The target was a putative transcriptional regulator from Salmonella enterica, possibly a single domain of it. The site lay near the start of the chain, on two helical stretches and the loop between them.

Target sequence: MSEGFRNELEALAAPSREHRRLEAGVMKALLVQLCDGHYLSVAVMEILLGRKAQSIRQNYLKPMVDSKQLKLAFPNKPNSPKQGYTLS

Starting nanobody (VHH): QVKLQESGGGLVQPGGSLRLSCASSVPISNAIFIGWYRQAPGKQRELVAGIQSGGITDYADSVKGRFTISRDDAKNTVFLQMNSLTTEDTAVYYCNALVRLRGVVKFYWGQGTQVTVSS

Backbone model:
Amino acid sequence: MSEGFRNELEALAAPSREHRRLEAGVMKALLVQLCDGHYLSVAVMEILLGRKAQSIRQNYLKPMVDSKQLKLAFPNKPNSPKQGYTLS
Amino acid sequence: QVKLQESGGGLVQPGGSLRLSCASSVPISNAIFIGWYRQAPGKQRELVAGIQSGGITDYADSVKGRFTISRDDAKNTVFLQMNSLTTEDTAVYYCNALVRLRGVVKFYWGQGTQVTVSS
Repeated sequence: MSEGFRNELEALAAPSREHRRLEAGVMKALLVQLCDGHYLSVAVMEILLGRKAQSIRQNYLKPMVDSKQLKLAFPNKPNSPKQGYTLS
Repeated sequence: QVKLQESGGGLVQPGGSLRLSCASSVPISNAIFIGWYRQAPGKQRELVAGIQSGGITDYADSVKGRFTISRDDAKNTVFLQMNSLTTEDTAVYYCNALVRLRGVVKFYWGQGTQVTVSS
């Protein structure tokens, strides 16, 4: 991940880190933008969004994969600790 | 493309007030989040105030009680009222928005406006 790309993701995710209550539509839009063109792990998302990885996974990532808004790096190993998420 | 243009910056004495404006080239009713960030020399850009489409606002602790974000959809403009300014508020202030346009939601930045708080 390049320095400029990292800085862009950090600025984009700041609303999640600074707002204790973020509307689900805003969070989904942030996740779509964060995952556009790249695979991101939930560990990286936890840092960027300032939210617990389990909460991100349960409230957003799982429903968004189920609805085909996101896709998995390892679709045959859905619980892989190396799992990543991207926008198609 | 969405264009955001900030205005209202300038030189002000400590304790003074400024009102920043951010004009949008598209209806701000299409924005699901609008924020004001600031960047002081040698520091990273920080979010100081945000407003979500549902009307929920939030502020950085350093500005809470002194700054107020608001929006006027009819004027296509977002405002930041800054009161009780200190030298610590000196920075370039940027407007930022997550805008839905033709089904796509993207992040857009303004060019920034300088705020200088000095005696």

Numbering ran sequentially along each chain, with no antibody scheme. The site's first helix presented A11, L12, A14, P15 and E18, the loop H19, R21, L22 and E23, and the second helix V26, A29, L30 and Q33. All structures and binding outcomes were computed, and none was measured. Every mutation was in the binder, and each candidate was built on and compared with the reference, the best design so far.

The first candidate carried F33Y in CDR1, where phenylalanine had rested on target P15. Predicted binding rose sharply, and this became the reference. Tyrosine kept P15, reached target V26 and H19, and hydrogen-bonded to the histidine. Its hydroxyl probably supplied a polar anchor while the ring preserved the packing.

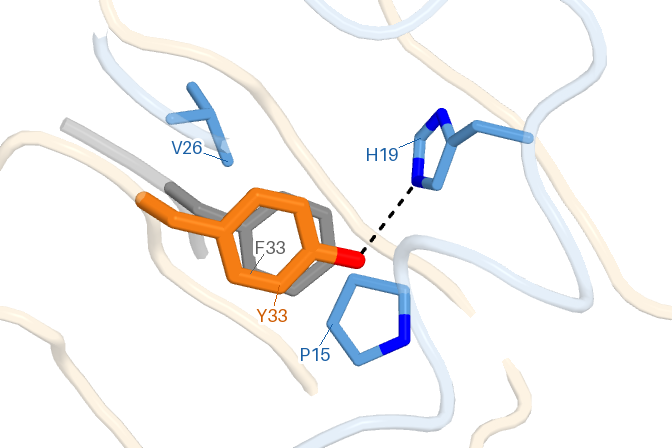
F33Y beside target P15, H19 and V26, with the old side chain gray, the new one orange and target residues blue. Here and below, any dashes link polar atoms that lie close in one sampled model; the text goes by what most predictions agree on, which may be fewer bonds.

S53D and I56F changed CDR2, where serine had hydrogen-bonded to target E23 and isoleucine had grazed it. With both in the sequence, expected affinity was much lower, and no reliable pose emerged. Aspartate may have repelled the glutamate, though the phenylalanine could also have contributed.

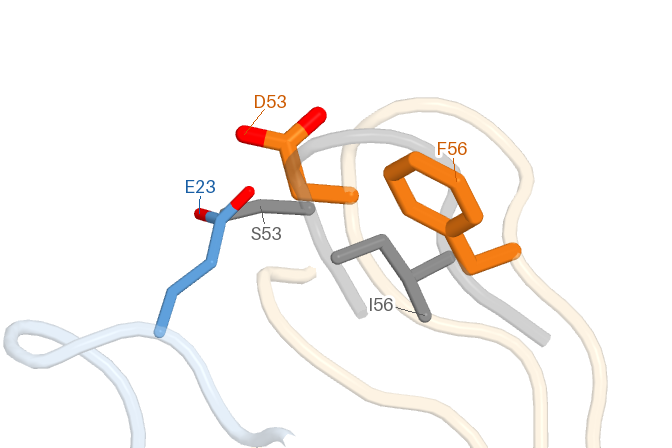
S53D and I56F near target E23.

G50D and D58V, also in CDR2, replaced a glycine that skimmed target H19 and an aspartate that lay against it. For modelled binding, the pair was highly detrimental, leaving the placement uncertain. One possibility was that a charged side chain did not fit where glycine had been.

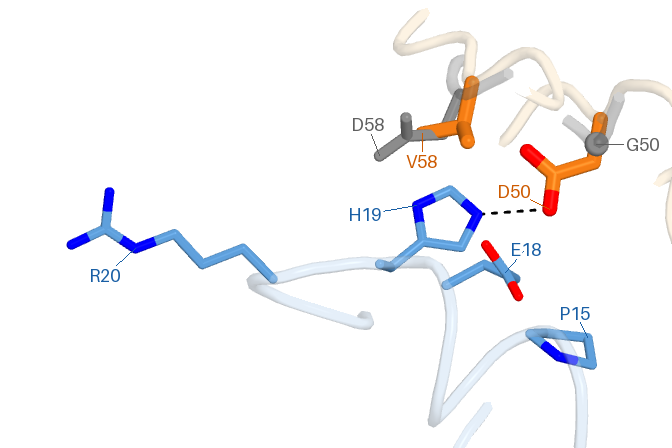
G50D and D58V with target P15, E18, H19 and R20.

Next came S53G and T57R, removing the serine bonded to target E23 and a CDR2 threonine at the fringe of target H19. Binding rose, per the model, and both entered the reference. G53 bonded to E23 through its backbone, while R57 found no stable partner. Binder V105 gained packing on target Q33, and F107 lost a backbone bond to it. Glycine may have eased the loop's approach, but neither mutation was tested alone.

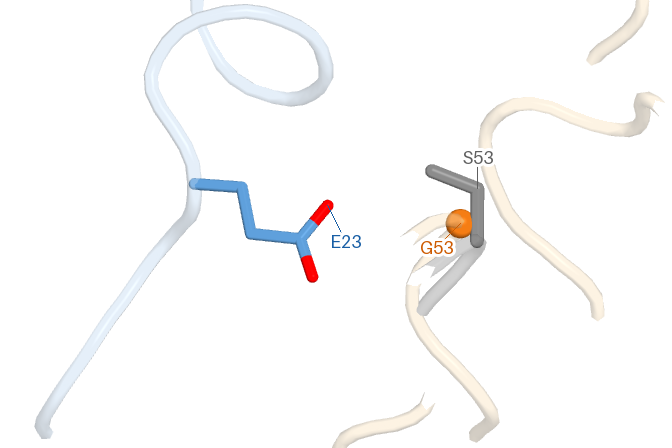
S53G beside target E23.

I32V shortened a CDR1 residue touching target V26 and A29. Alongside it, Q52D replaced a CDR2 glutamine that bonded to the backbone of target R21 and E23 and lay against L22, E23 and V26. Predicted affinity was far lower, with no trustworthy pose. Aspartate is shorter and lacks glutamine's donor group, so it plausibly could not sustain those bonds; valine's share was unresolved.

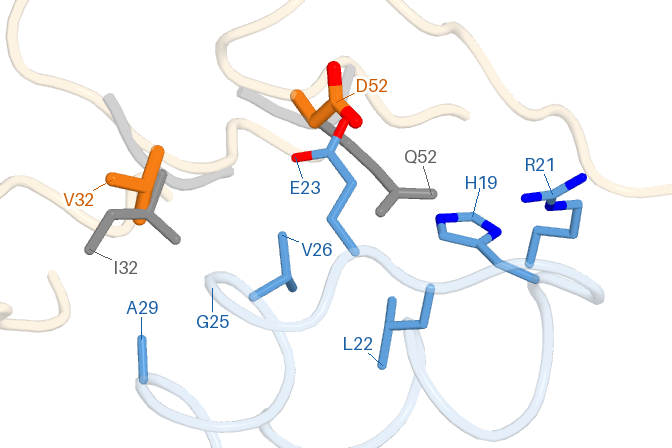
Q52D and I32V laid onto the reference pose, with target H19, R21, L22, E23, G25, V26 and A29.

Y33R exchanged the tyrosine that covered target P15, H19 and V26 and bonded to H19. For predicted binding it was strongly detrimental, and the complex could not be modelled confidently. A flexible, charged chain was probably a poor substitute for a ring against proline and valine.

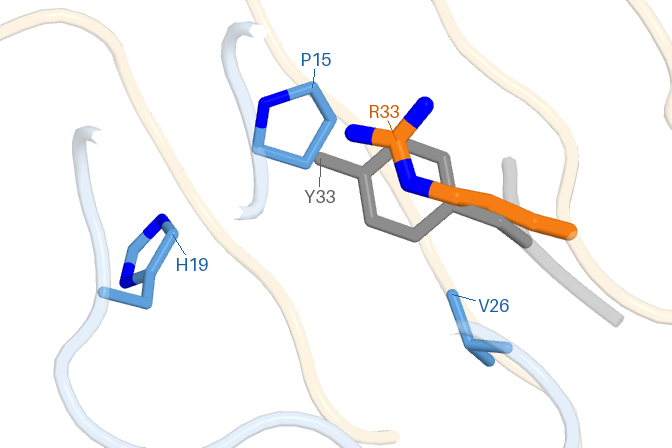
Y33R with target P15, H19 and V26.

G53Y put a ring on the glycine whose backbone bonded to target E23. Modelled binding dropped steeply. Tyrosine made no lasting contact, and although binder L98 gained target L30, the bonds from binder G54 to target E23 and binder Q44 to target N7 disappeared, as did V105's packing on target Q33. The bulk seemed to have shifted the binder.

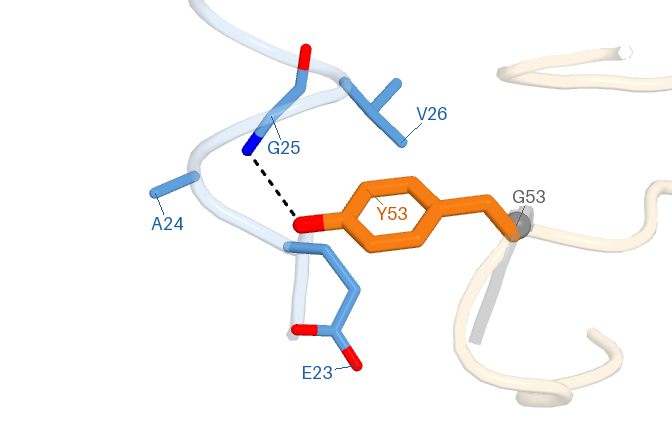
G53Y with target E23, A24, G25 and V26.

D58F replaced the aspartate against target H19, and F107L the CDR3 ring on target L12 and Q33. With these in place, expected affinity was higher, and both joined the reference. F58 covered target E18 as well as H19, while L107 kept the ring's partners. Binder Q52 gained a bond to H19 and L98 reached target L30, though some packing on target A14, V26 and A29 was lost. Removing a negative charge near E18 and adding a ring beside histidine could explain the gain, but the two effects were not separated.

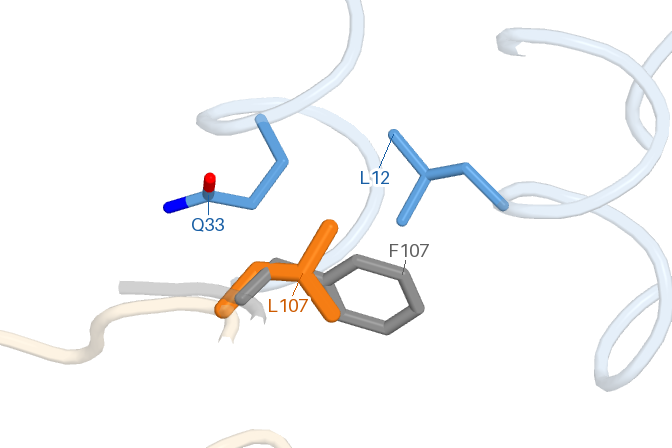
F107L with target L12 and Q33.

G50L enlarged the glycine at the edge of target H19, and L107I moved the branch point of the leucine on target L12 and Q33. The combination was very detrimental to computed binding and gave no dependable pose. Crowding at 50 seemed plausible, though isoleucine's shape might also have mattered.

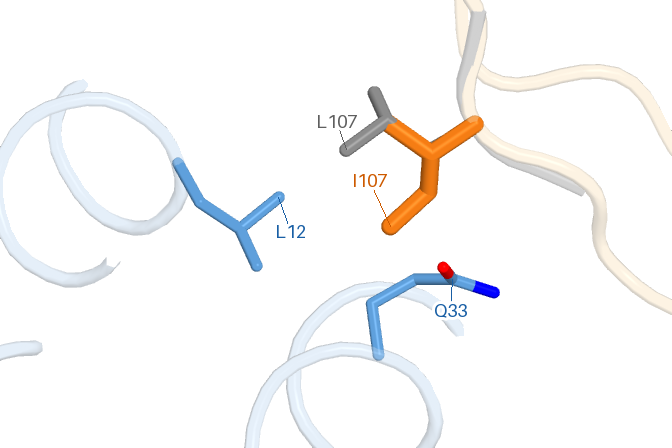
L107I laid onto the reference pose, with target L12 and Q33.

R57I and L107M altered an arginine that only brushed target H19 and the leucine on target L12 and Q33. Binding held about steady, per the model, and the reference stayed. I57 remained peripheral, M107 kept both partners, and the framework added packing on target A14 and N7. Methionine apparently served as an equivalent hydrophobic filler.

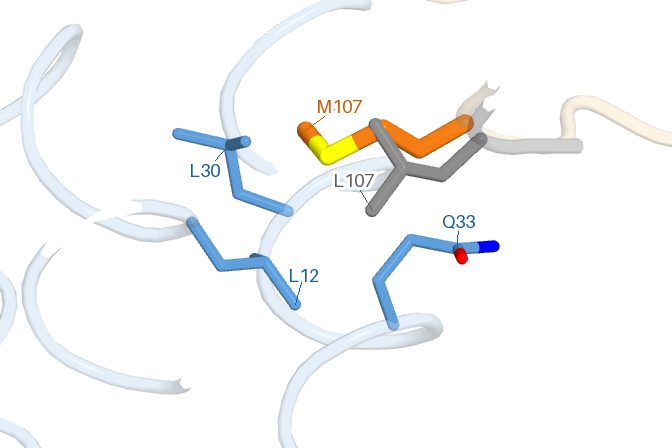
L107M with target L12, L30 and Q33.

G54N replaced a CDR2 glycine whose backbone bonded to target E23, and F58E the ring over target E18 and H19. Predicted affinity was lower. N54 kept the backbone bond and E58 bonded to H19, but 58 no longer touched E18. Binder Y37 lost its hold on target A11, and Q52 its bond to H19. Repulsion between E58 and target E18 may have outweighed the new bonding, although N54 could not be excluded.

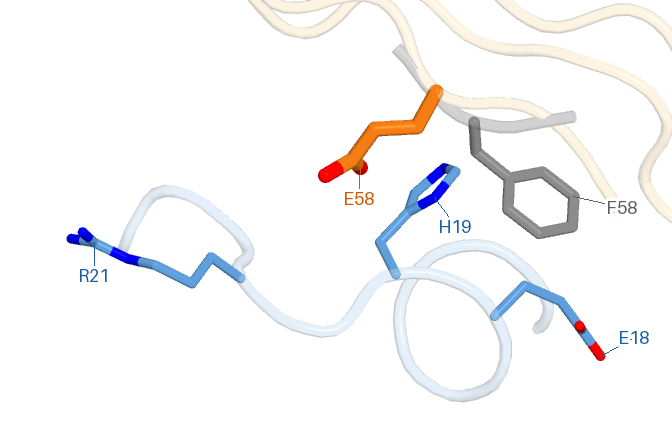
F58E with target E18, H19 and R21.

L107Q placed an amide where leucine had met target L12 and Q33. For modelled binding it was severely detrimental, and no convincing pose was found. Since phenylalanine, leucine and methionine had all been accommodated, polarity next to L12 was the likely problem.

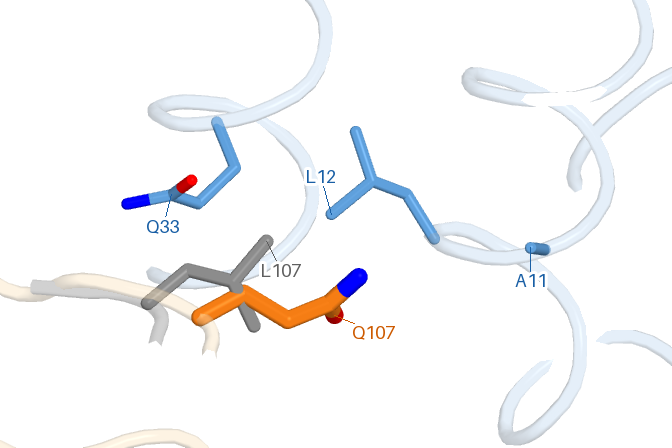
L107Q with target A11, L12 and Q33.

G50Q and G54K gave long side chains to the glycines that skimmed target H19 and bonded to target E23, respectively. Computed binding fell sharply, and the docking was uncertain. Acidic, hydrophobic and neutral polar replacements at 50 had now all accompanied large losses, suggesting little room there, though each came with a second mutation.

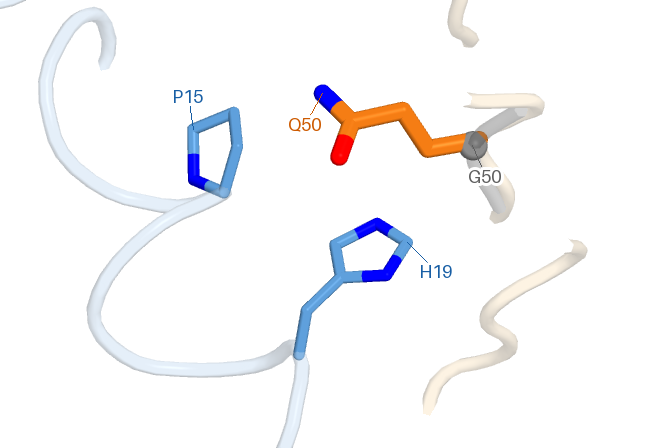
G50Q laid onto the reference pose, with target P15 and H19.

R57S shortened the arginine bordering target H19, and F58Y added a hydroxyl to the ring on target E18 and H19. Expected affinity was essentially unchanged, so neither was kept. S57 stayed marginal, while Y58 retained the packing and bonded to E18. That bond may merely have replaced bonds to water.

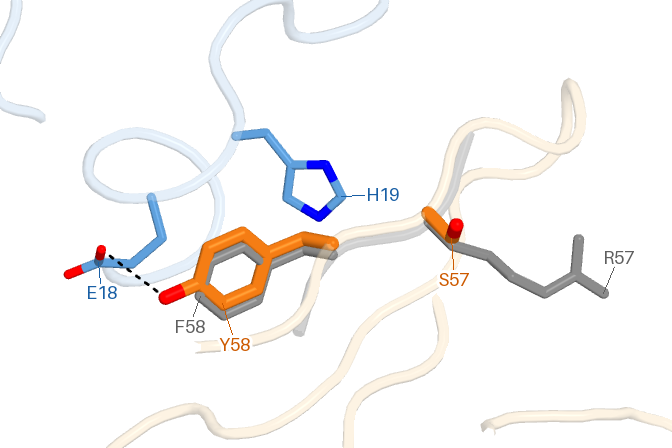
F58Y and R57S with target E18 and H19.

I32M and Y33M changed the isoleucine on target V26 and the tyrosine spanning target P15, H19 and V26. For predicted binding, they were strongly detrimental. M32 shifted to target G25 and A29. M33 kept P15 and V26 but lost H19, as did binder Q52, while F58 traded target E18 for P15 and L22. The weakened grip on the histidine was a likely cause, though M32's role was not isolated.

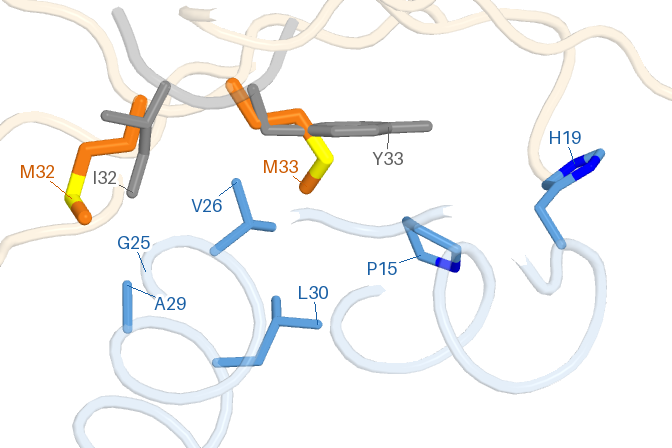
I32M and Y33M with target P15, H19, G25, V26, A29 and L30.

G53A added a methyl to a glycine that now only grazed target E23. Modelled binding stayed about level, and glycine was retained. Alanine lightly touched target E23 and V26, and binder I32, Q52 and L98 picked up packing on the second helix without evident benefit. The position seemed to have room for a small side chain.

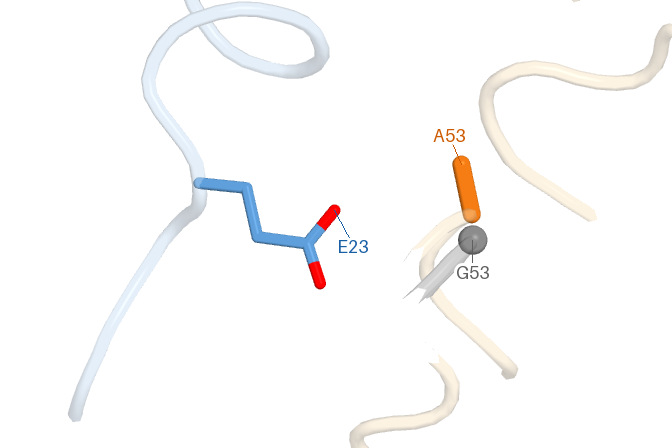
G53A beside target E23.

Q52L replaced the glutamine bonded to target H19 and the backbone of R21 and E23, and K106H a CDR3 lysine scarcely contacting target Q33. Predicted affinity was much lower, without a credible pose. Leucine's side chain cannot form hydrogen bonds, which made it the likelier cause, although histidine was not tested separately.

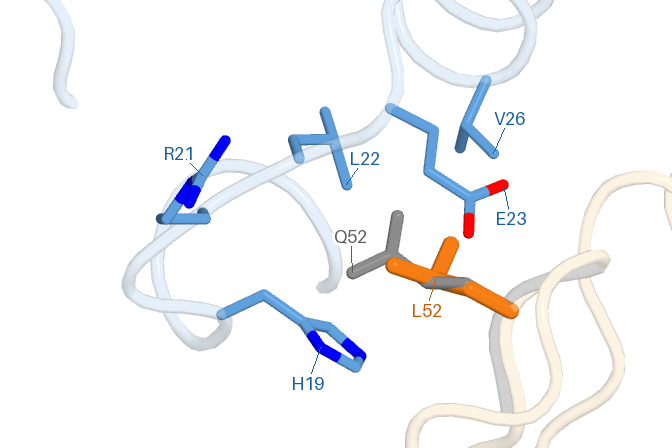
Q52L laid onto the reference pose, with target H19, R21, L22, E23 and V26.

I32S and L98V shrank the CDR1 residue on target V26 and the CDR3 residue on target L30. For computed binding the pair was very detrimental, and the binder could not be placed reliably. Both probably withdrew hydrophobic cover from the second helix.

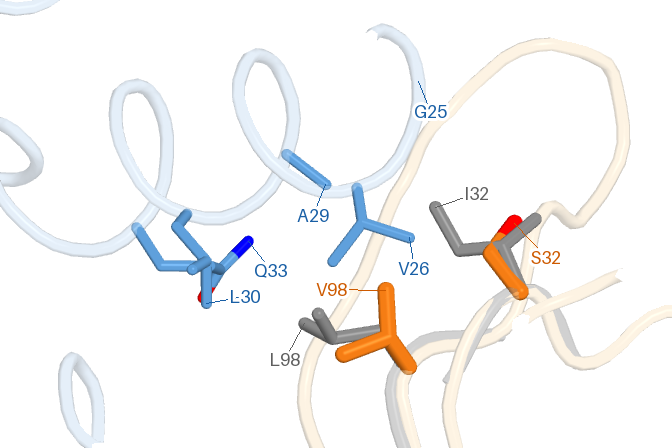
I32S and L98V laid onto the reference pose, with target G25, V26, A29, L30 and Q33.

The best design overall carried F33Y, S53G, T57R, D58F and F107L. Its interface was confidently modelled, and its predicted binding was far better than the start's.

Final sequence: QVKLQESGGGLVQPGGSLRLSCASSVPISNAIYIGWYRQAPGKQRELVAGIQGGGIRFYADSVKGRFTISRDDAKNTVFLQMNSLTTEDTAVYYCNALVRLRGVVKLYWGQGTQVTVSS

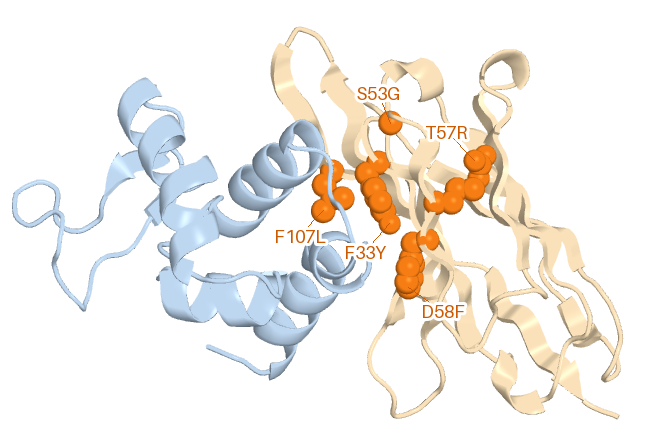
The whole final complex, with the target pale blue, the binder pale orange and side chains differing from the start as orange spheres.

The predictions favored a binder that surrounded target H19: tyrosine at 33 to bond to it and cover P15 and V26, glutamine at 52 to bond to it and the loop backbone, and phenylalanine or tyrosine at 58 to span E18 and H19. They favored leucine or methionine at 107 against target L12, with binder I32, L98 and V105 covering the second helix. Framework Y37, Q44, R45, L47 and W109 held the first helix, but were never varied. Glycine or alanine suited 53, glycine remained the safest choice at 50 and 54, and 57 tolerated varied side chains. The changes to avoid were arginine at 33, bulk at 53 and a polar residue at 107. On the weaker evidence of paired mutations, the predictions also disfavored acids near target E18 and E23, replacing Q52, enlarging G50 and shrinking I32 or L98.